The binder covered a surface of the sulfurtransferase DsrE from Moorellales made up of the C-terminal strand, the face of a neighbouring helix and the loops around them. Structures and effects alike came from computation, and none was measured in an experiment.

Target sequence: MAQLCLVVQTGPYTYQNLDTAYGLARAALAKGHGVSLFLYIDGVVAANKNIDAPGERNIAAMLQELAAAGVRIASCGACSKFRGITDEMYIDGAEMGSLVDMADMIQEADVLINFGF

Starting minibinder, 77 residues: NDEAFIRRLEESDDDIDPVHQTIRPKSDKLPEQYRILPLIIKLHYYYNKGNFSEDEKAVILARIEQLQLEFLDALGI

In silico complex, binder last:
Amino acid sequence: MAQLCLVVQTGPYTYQNLDTAYGLARAALAKGHGVSLFLYIDGVVAANKNIDAPGERNIAAMLQELAAAGVRIASCGACSKFRGITDEMYIDGAEMGSLVDMADMIQEADVLINFGF
Amino acid sequence: NDEAFIRRLEESDDDIDPVHQTIRPKSDKLPEQYRILPLIIKLHYYYNKGNFSEDEKAVILARIEQLQLEFLDALGI
Repeated sequence: MAQLCLVVQTGPYTYQNLDTAYGLARAALAKGHGVSLFLYIDGVVAANKNIDAPGERNIAAMLQELAAAGVRIASCGACSKFRGITDEMYIDGAEMGSLVDMADMIQEADVLINFGF
Repeated sequence: NDEAFIRRLEESDDDIDPVHQTIRPKSDKLPEQYRILPLIIKLHYYYNKGNFSEDEKAVILARIEQLQLEFLDALGI
């Protein structure tokens, strides 16, 4: 068993990094690995439960599915507030955290994948 | 056929959104990891934004799933 840490800095829909992180998270879970996901910079937008995507995949729902499957999901709280997203707007199972949480996730991981700009 | 279709997408020179990935693998198989991850991202782009039939999307998704397993293997997990 290994621990995979995924850090996503880019926002949903415009960039495909959250789609790729979701797919890799599911594949790792299916192999019996642990997964953590940290939403950083624009990536924090994906935690917003108010995302409404009629006729399209819903990124917030996809992250909620990962949380229900045991993925720890945390965000940069400062990044979130800077974008007008408050704690009560988050999906269930995602925590508004800080870079301390990211550092802890990275320290615990066997593998880190950072999706940046 | 399906193989030729996928090959066209993977080999395309299309300017997919710039992404910068940093990987810290368990096994130090860096060249293979950096070869596979951009392909997965490119295929997600075509799956999400391309104007393909449902049959074509199913082929893209199947290839993405195959590449995900190859990528985890390259990471040493």

At the start, the binder's His20, Thr22 and Arg24 paired backbone to backbone with the target strand. Its second helix lay over target Gln16, Asp19 and Thr20, and its third helix and tail covered a largely nonpolar patch around target Leu24, Ala27 and Val111. Each mutant was compared with the parent, meaning the best design up to that point.

With H20N+H44N introduced, the predicted verdict for binding was no real change. On the binder strand, Asn20 kept the backbone pairing with target Gly116 and added a hydrogen bond to target Phe117. In the second helix, Asn44 packed less than histidine but still bonded to target Thr20. The smaller polar residues seemed adequate, and the parent was retained.

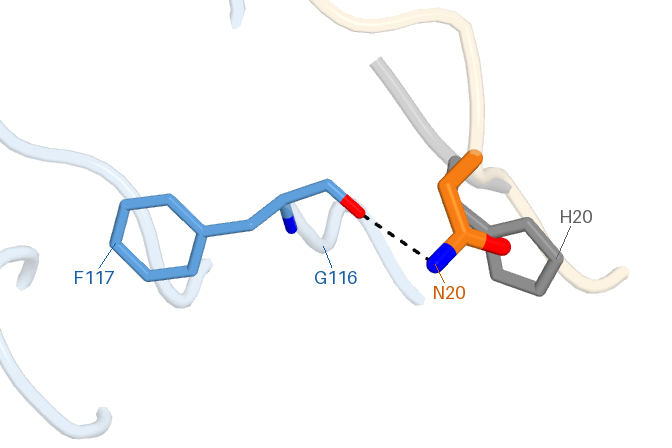
H20N beside target Gly116 and Phe117, with the old side chain in gray, the new one in orange and target residues in blue. In every panel, a dashed line is a polar contact in that particular model; the description keeps to bonds found in a majority of the models.

My guess from the models was that T22W+I23E left binding about unchanged. Binder Trp22 lost threonine's backbone pairing with target Asn114, while Glu23, like isoleucine, only grazed target Leu112. Other hydrogen bonds along the strand also went, so the contacts did not explain the tie.

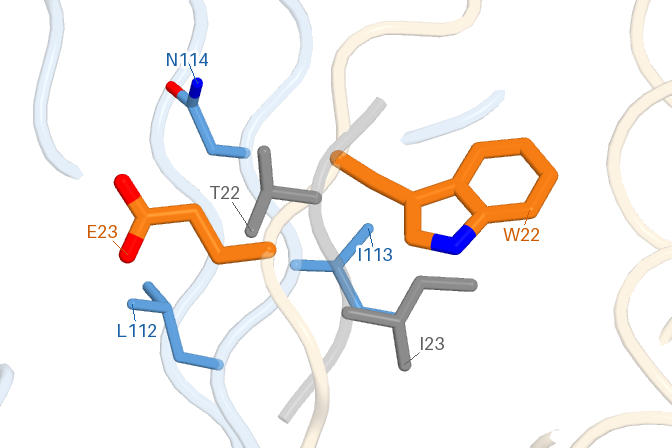
T22W+I23E beside target Leu112, Ile113 and Asn114.

H44R+I77N appeared to have little effect on predicted binding. Binder Arg44 kept only the packing against target Asp19, and the terminal Asn77 gave up isoleucine's hold on target Ala2, His33 and Val111. New contacts, including a backbone bond from binder Lys26 to target Asp110, may have compensated.

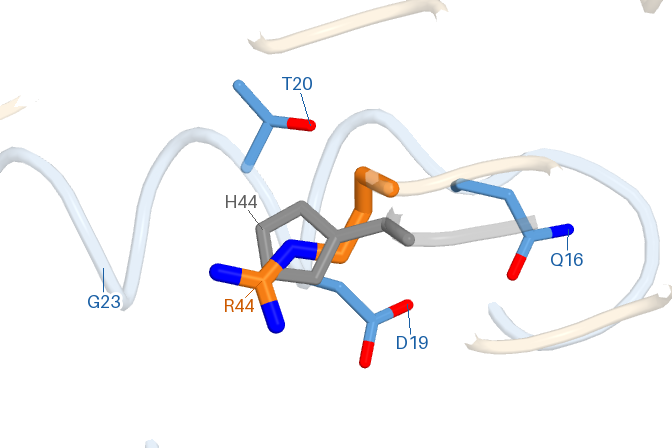
H44R beside target Gln16, Asp19, Thr20 and Gly23.

The likely effect of P25W+Y45Q, as modelled, was weaker binding. Just past the binder strand, Pro25 had brushed target Asp110 and Val111, whereas tryptophan found no stable partner. In the second helix, Gln45 still rested against target Gln16. A bulky ring may have suited the loop poorly, though removing the tyrosine could also have mattered.

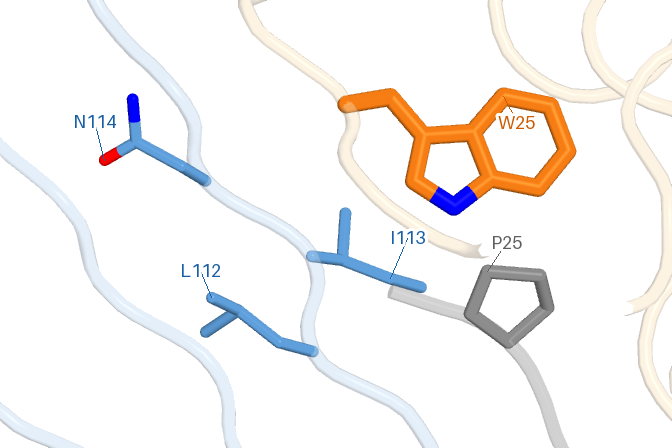
P25W with target Leu112, Ile113 and Asn114, the old binder superposed on the new pose.

I called D17P+Q21E neutral for predicted binding. In the loop before the binder strand, Pro17 lay against target Tyr15 as aspartate had, suggesting that this contact needed no charge. On the strand, Glu21 stayed at the margin of target Asn114 and Phe115. The starting design remained the parent.

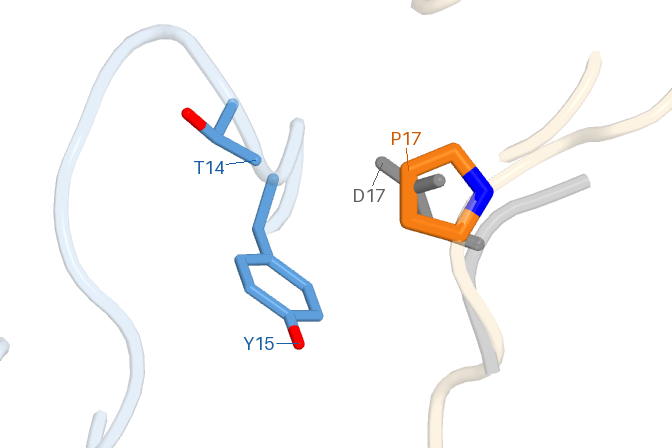
D17P beside target Thr14 and Tyr15.

The computed verdict on P18M+Q68S was improved binding, and this mutant became the parent. Neither new side chain did much directly: loop residue Met18 skimmed target Asn17, and Ser68 in the third helix lost glutamine's packing on target Gly23 and Leu24. The gain may have come from resettling of the loop and strand, as binder Val19, Gln21 and Ile23 engaged target Phe117, Asn17 and Ile113, respectively.

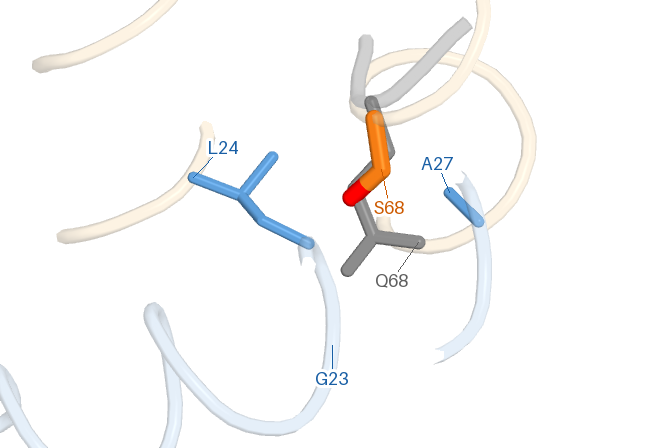
Q68S beside target Gly23, Leu24 and Ala27.

Once N48Q+L72D was introduced, the prediction was severe impairment, and the binder could not be placed reliably. In the parent, second-helix Asn48 had hydrogen-bonded to target Asp19 and Arg57, and third-helix Leu72 had covered target Ala27, Ala28 and Lys31. Burying a carboxylate against the alanines would plausibly be costly, and the longer amide might have missed its partners.

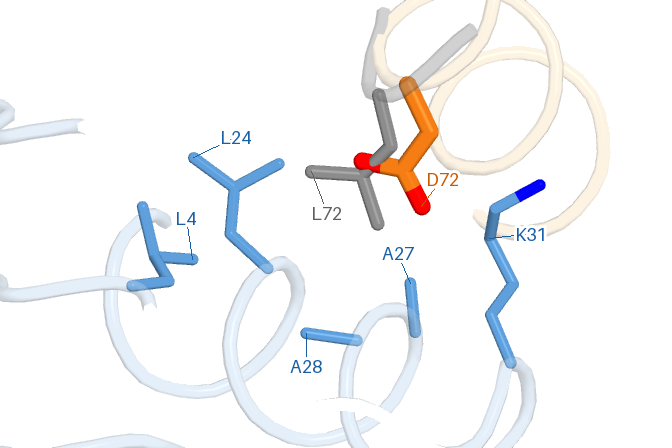
L72D with target Leu24, Ala27, Ala28 and Lys31, the mutant superposed on the parent's pose.

My reading of the prediction was that H20M+I77E greatly weakened binding. Binder Met20 lost the backbone pairing with target Gly116, and Glu77 left the site formed by target Ala2, His33 and Val111. Similar losses had been tolerated separately, so the cost perhaps lay in loosening both ends at once, or in the added charge.

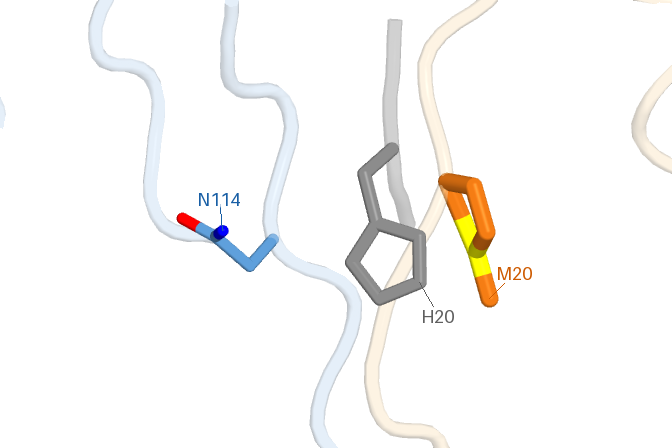
H20M with target Asn114, the old binder superposed on the new pose.

H20Y+Q21H appeared to impair modelled binding. Binder Tyr20 preserved the strand pairing and leaned on target Phe117, while binder Val19 lost its contact with that ring. Binder His21 stayed against target Phe115 without glutamine's hydrogen bond to target Asn17. The new aromatic packing seemingly did not repay these losses.

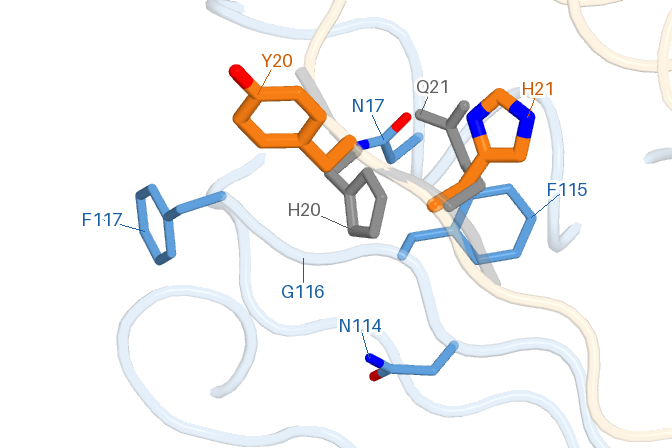
H20Y+Q21H beside target Asn17, Phe115, Gly116 and Phe117.

The expected effect of Q21M+L72A was that binding got weaker. Binder Met21 traded the bond to target Asn17 for packing on target Ile113. Binder Ala72 still reached target Ala27 and Lys31, but no longer Ala28. Thinner cover of this nonpolar patch was one possible cause, although neither mutation was tested alone.

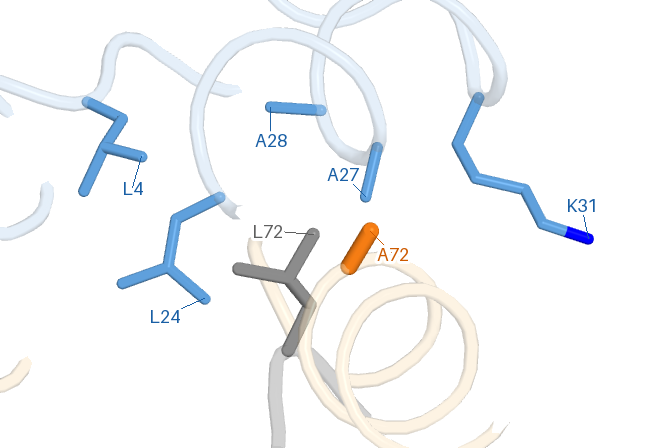
L72A beside target Leu24, Ala27, Ala28 and Lys31.

I called V19G+S68Q a winner for predicted binding, and it became the parent. Restoring binder Gln68 brought back the packing on target Gly23 and Leu24. In the loop, Gly19 surrendered most of valine's contact with target Tyr15 and Phe117, but its neighbours Asp17 and Met18 gained hydrogen bonds to target Tyr15 and Asn17. Glycine's backbone freedom may have let the loop sit better.

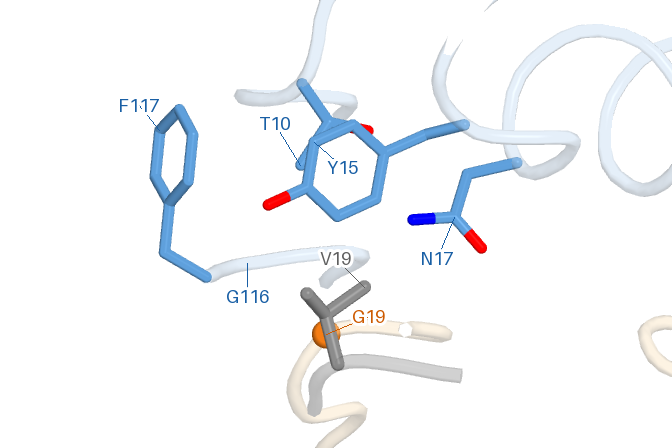
V19G beside target Tyr15, Asn17, Gly116 and Phe117.

The modelled verdict on L37G+L72I was reduced binding. In the second helix, Gly37 had no side chain to replace leucine against target Phe115, whereas binder Ile72 touched the same residues as before. Binder Met18 and Arg24 also lost hydrogen bonds. Glycine and the β-branched isoleucine both favor helices less than leucine does, so either could have contributed.

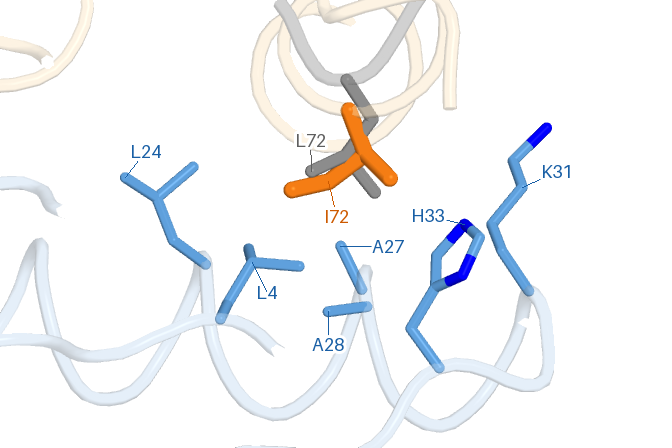
L72I beside target Ala27, Ala28, Lys31 and His33.

With I40W+H44Y introduced, the computed verdict was a large impairment of binding. In the second helix, Trp40 reached target Leu24 as well as Thr20, and Tyr44 kept histidine's packing but lost its hydrogen bond to target Thr20. The earlier Arg44 mutant had tolerated losing that bond, so crowding by two large rings seemed the better explanation.

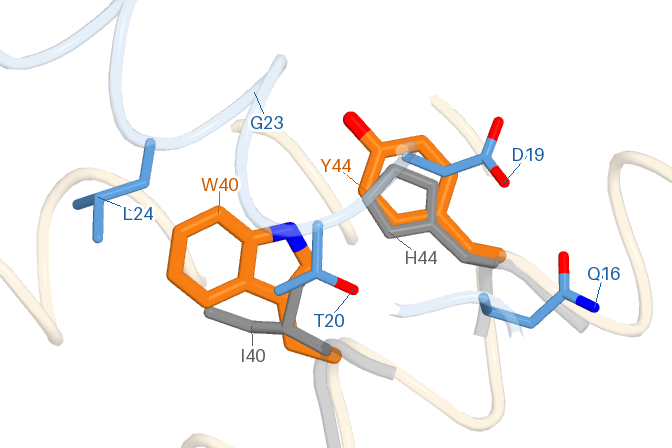
I40W+H44Y beside target Gln16, Asp19, Thr20 and Leu24.

My guess from the computation was that D17P+P25S strengthened binding, and both mutations were carried forward. Binder Pro17 exchanged a hydrogen bond to target Tyr15 for packing across target Thr14 and Tyr15. Beyond the strand, binder Ser25 settled against target Val111. D17P had earlier been part of a neutral pair, which hinted at a role for serine, but the loop around Pro17 had changed since then.

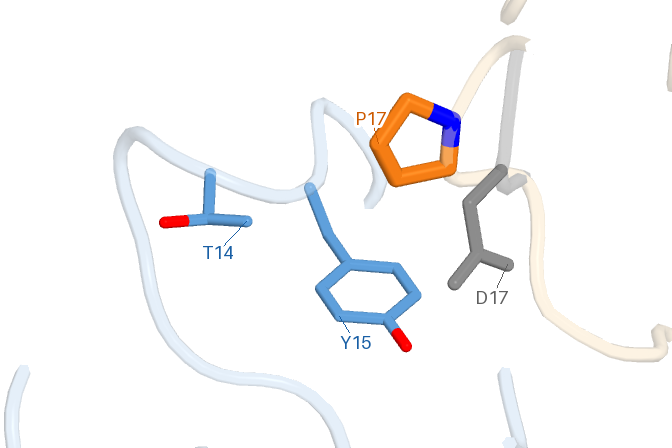
D17P beside target Thr14 and Tyr15.

G19H+S25V appeared to impair predicted binding severely. Binder His19 bonded to target Tyr15 and touched target Phe117, and Val25 kept the contact with target Val111. However, binder Met18 and His20 lost their backbone bonds to target Asn17 and Phe117. As the valine at binder position 19 had suggested, a side chain there may have gained contacts at its neighbours' expense.

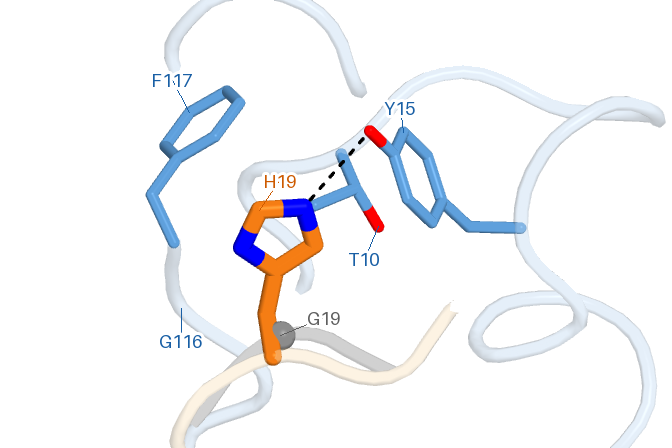
G19H beside target Thr10, Tyr15, Gly116 and Phe117.

The likely effect of I23L+N48L was much weaker binding in the model, so the parent stood. On the binder strand, Leu23 gained packing on target Ile113. Binder Leu48 lay among target Gln16, Asp19 and Arg57 but could not make asparagine's hydrogen bonds to the first two. Covering those polar groups with hydrocarbon was the probable cost, though the pair did not isolate it.

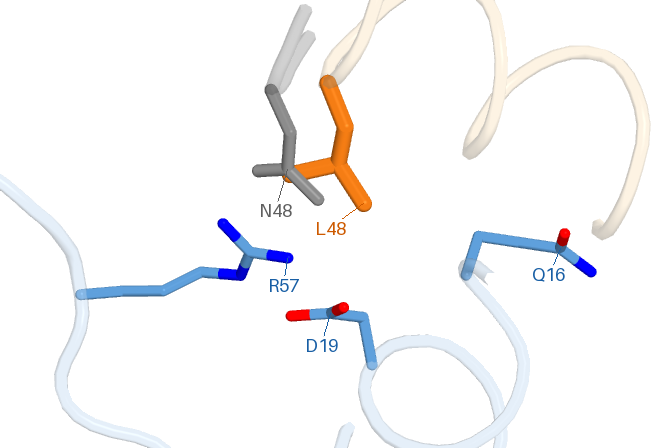
N48L beside target Gln16, Asp19 and Arg57.

The best design overall was the start plus D17P+P18M+V19G+P25S. It was predicted to bind far better than the start, with a confidently modelled interface.

Its sequence: NDEAFIRRLEESDDDIPMGHQTIRSKSDKLPEQYRILPLIIKLHYYYNKGNFSEDEKAVILARIEQLQLEFLDALGI

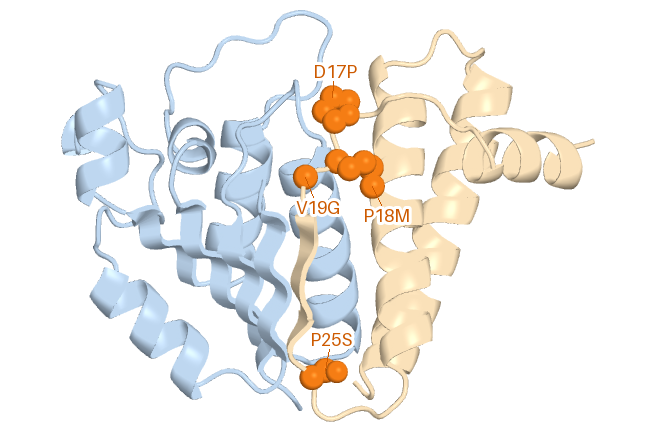
The whole final complex, with the target in pale blue, the binder in pale orange and the side chains that differ from the start as orange spheres.

The predictions favored a binder strand paired with the target's through positions 20, 22 and 24, flanked by loops with Pro17, Met18, Gly19 and a small Ser25. Nonpolar binder residues carried much of the rest: Leu37, Ile40 and Ile41 around target Thr20 and Phe115, Phe71 and Leu72 over target Leu24 and Ala27, and Leu75 and Ile77 against target Val111, with Gln68 packing alongside. The polar patch of target Gln16, Asp19 and Arg57 was best served by modestly sized hydrogen-bonding residues, binder His44 and Asn48. Because mutations came in pairs, individual blame remained an inference, but the predictions argued against large rings at binder positions 19 and 25 or at 40 and 44 together, glycine at 37, leucine or glutamine at 48, replacement of Leu72, and an acid at 77.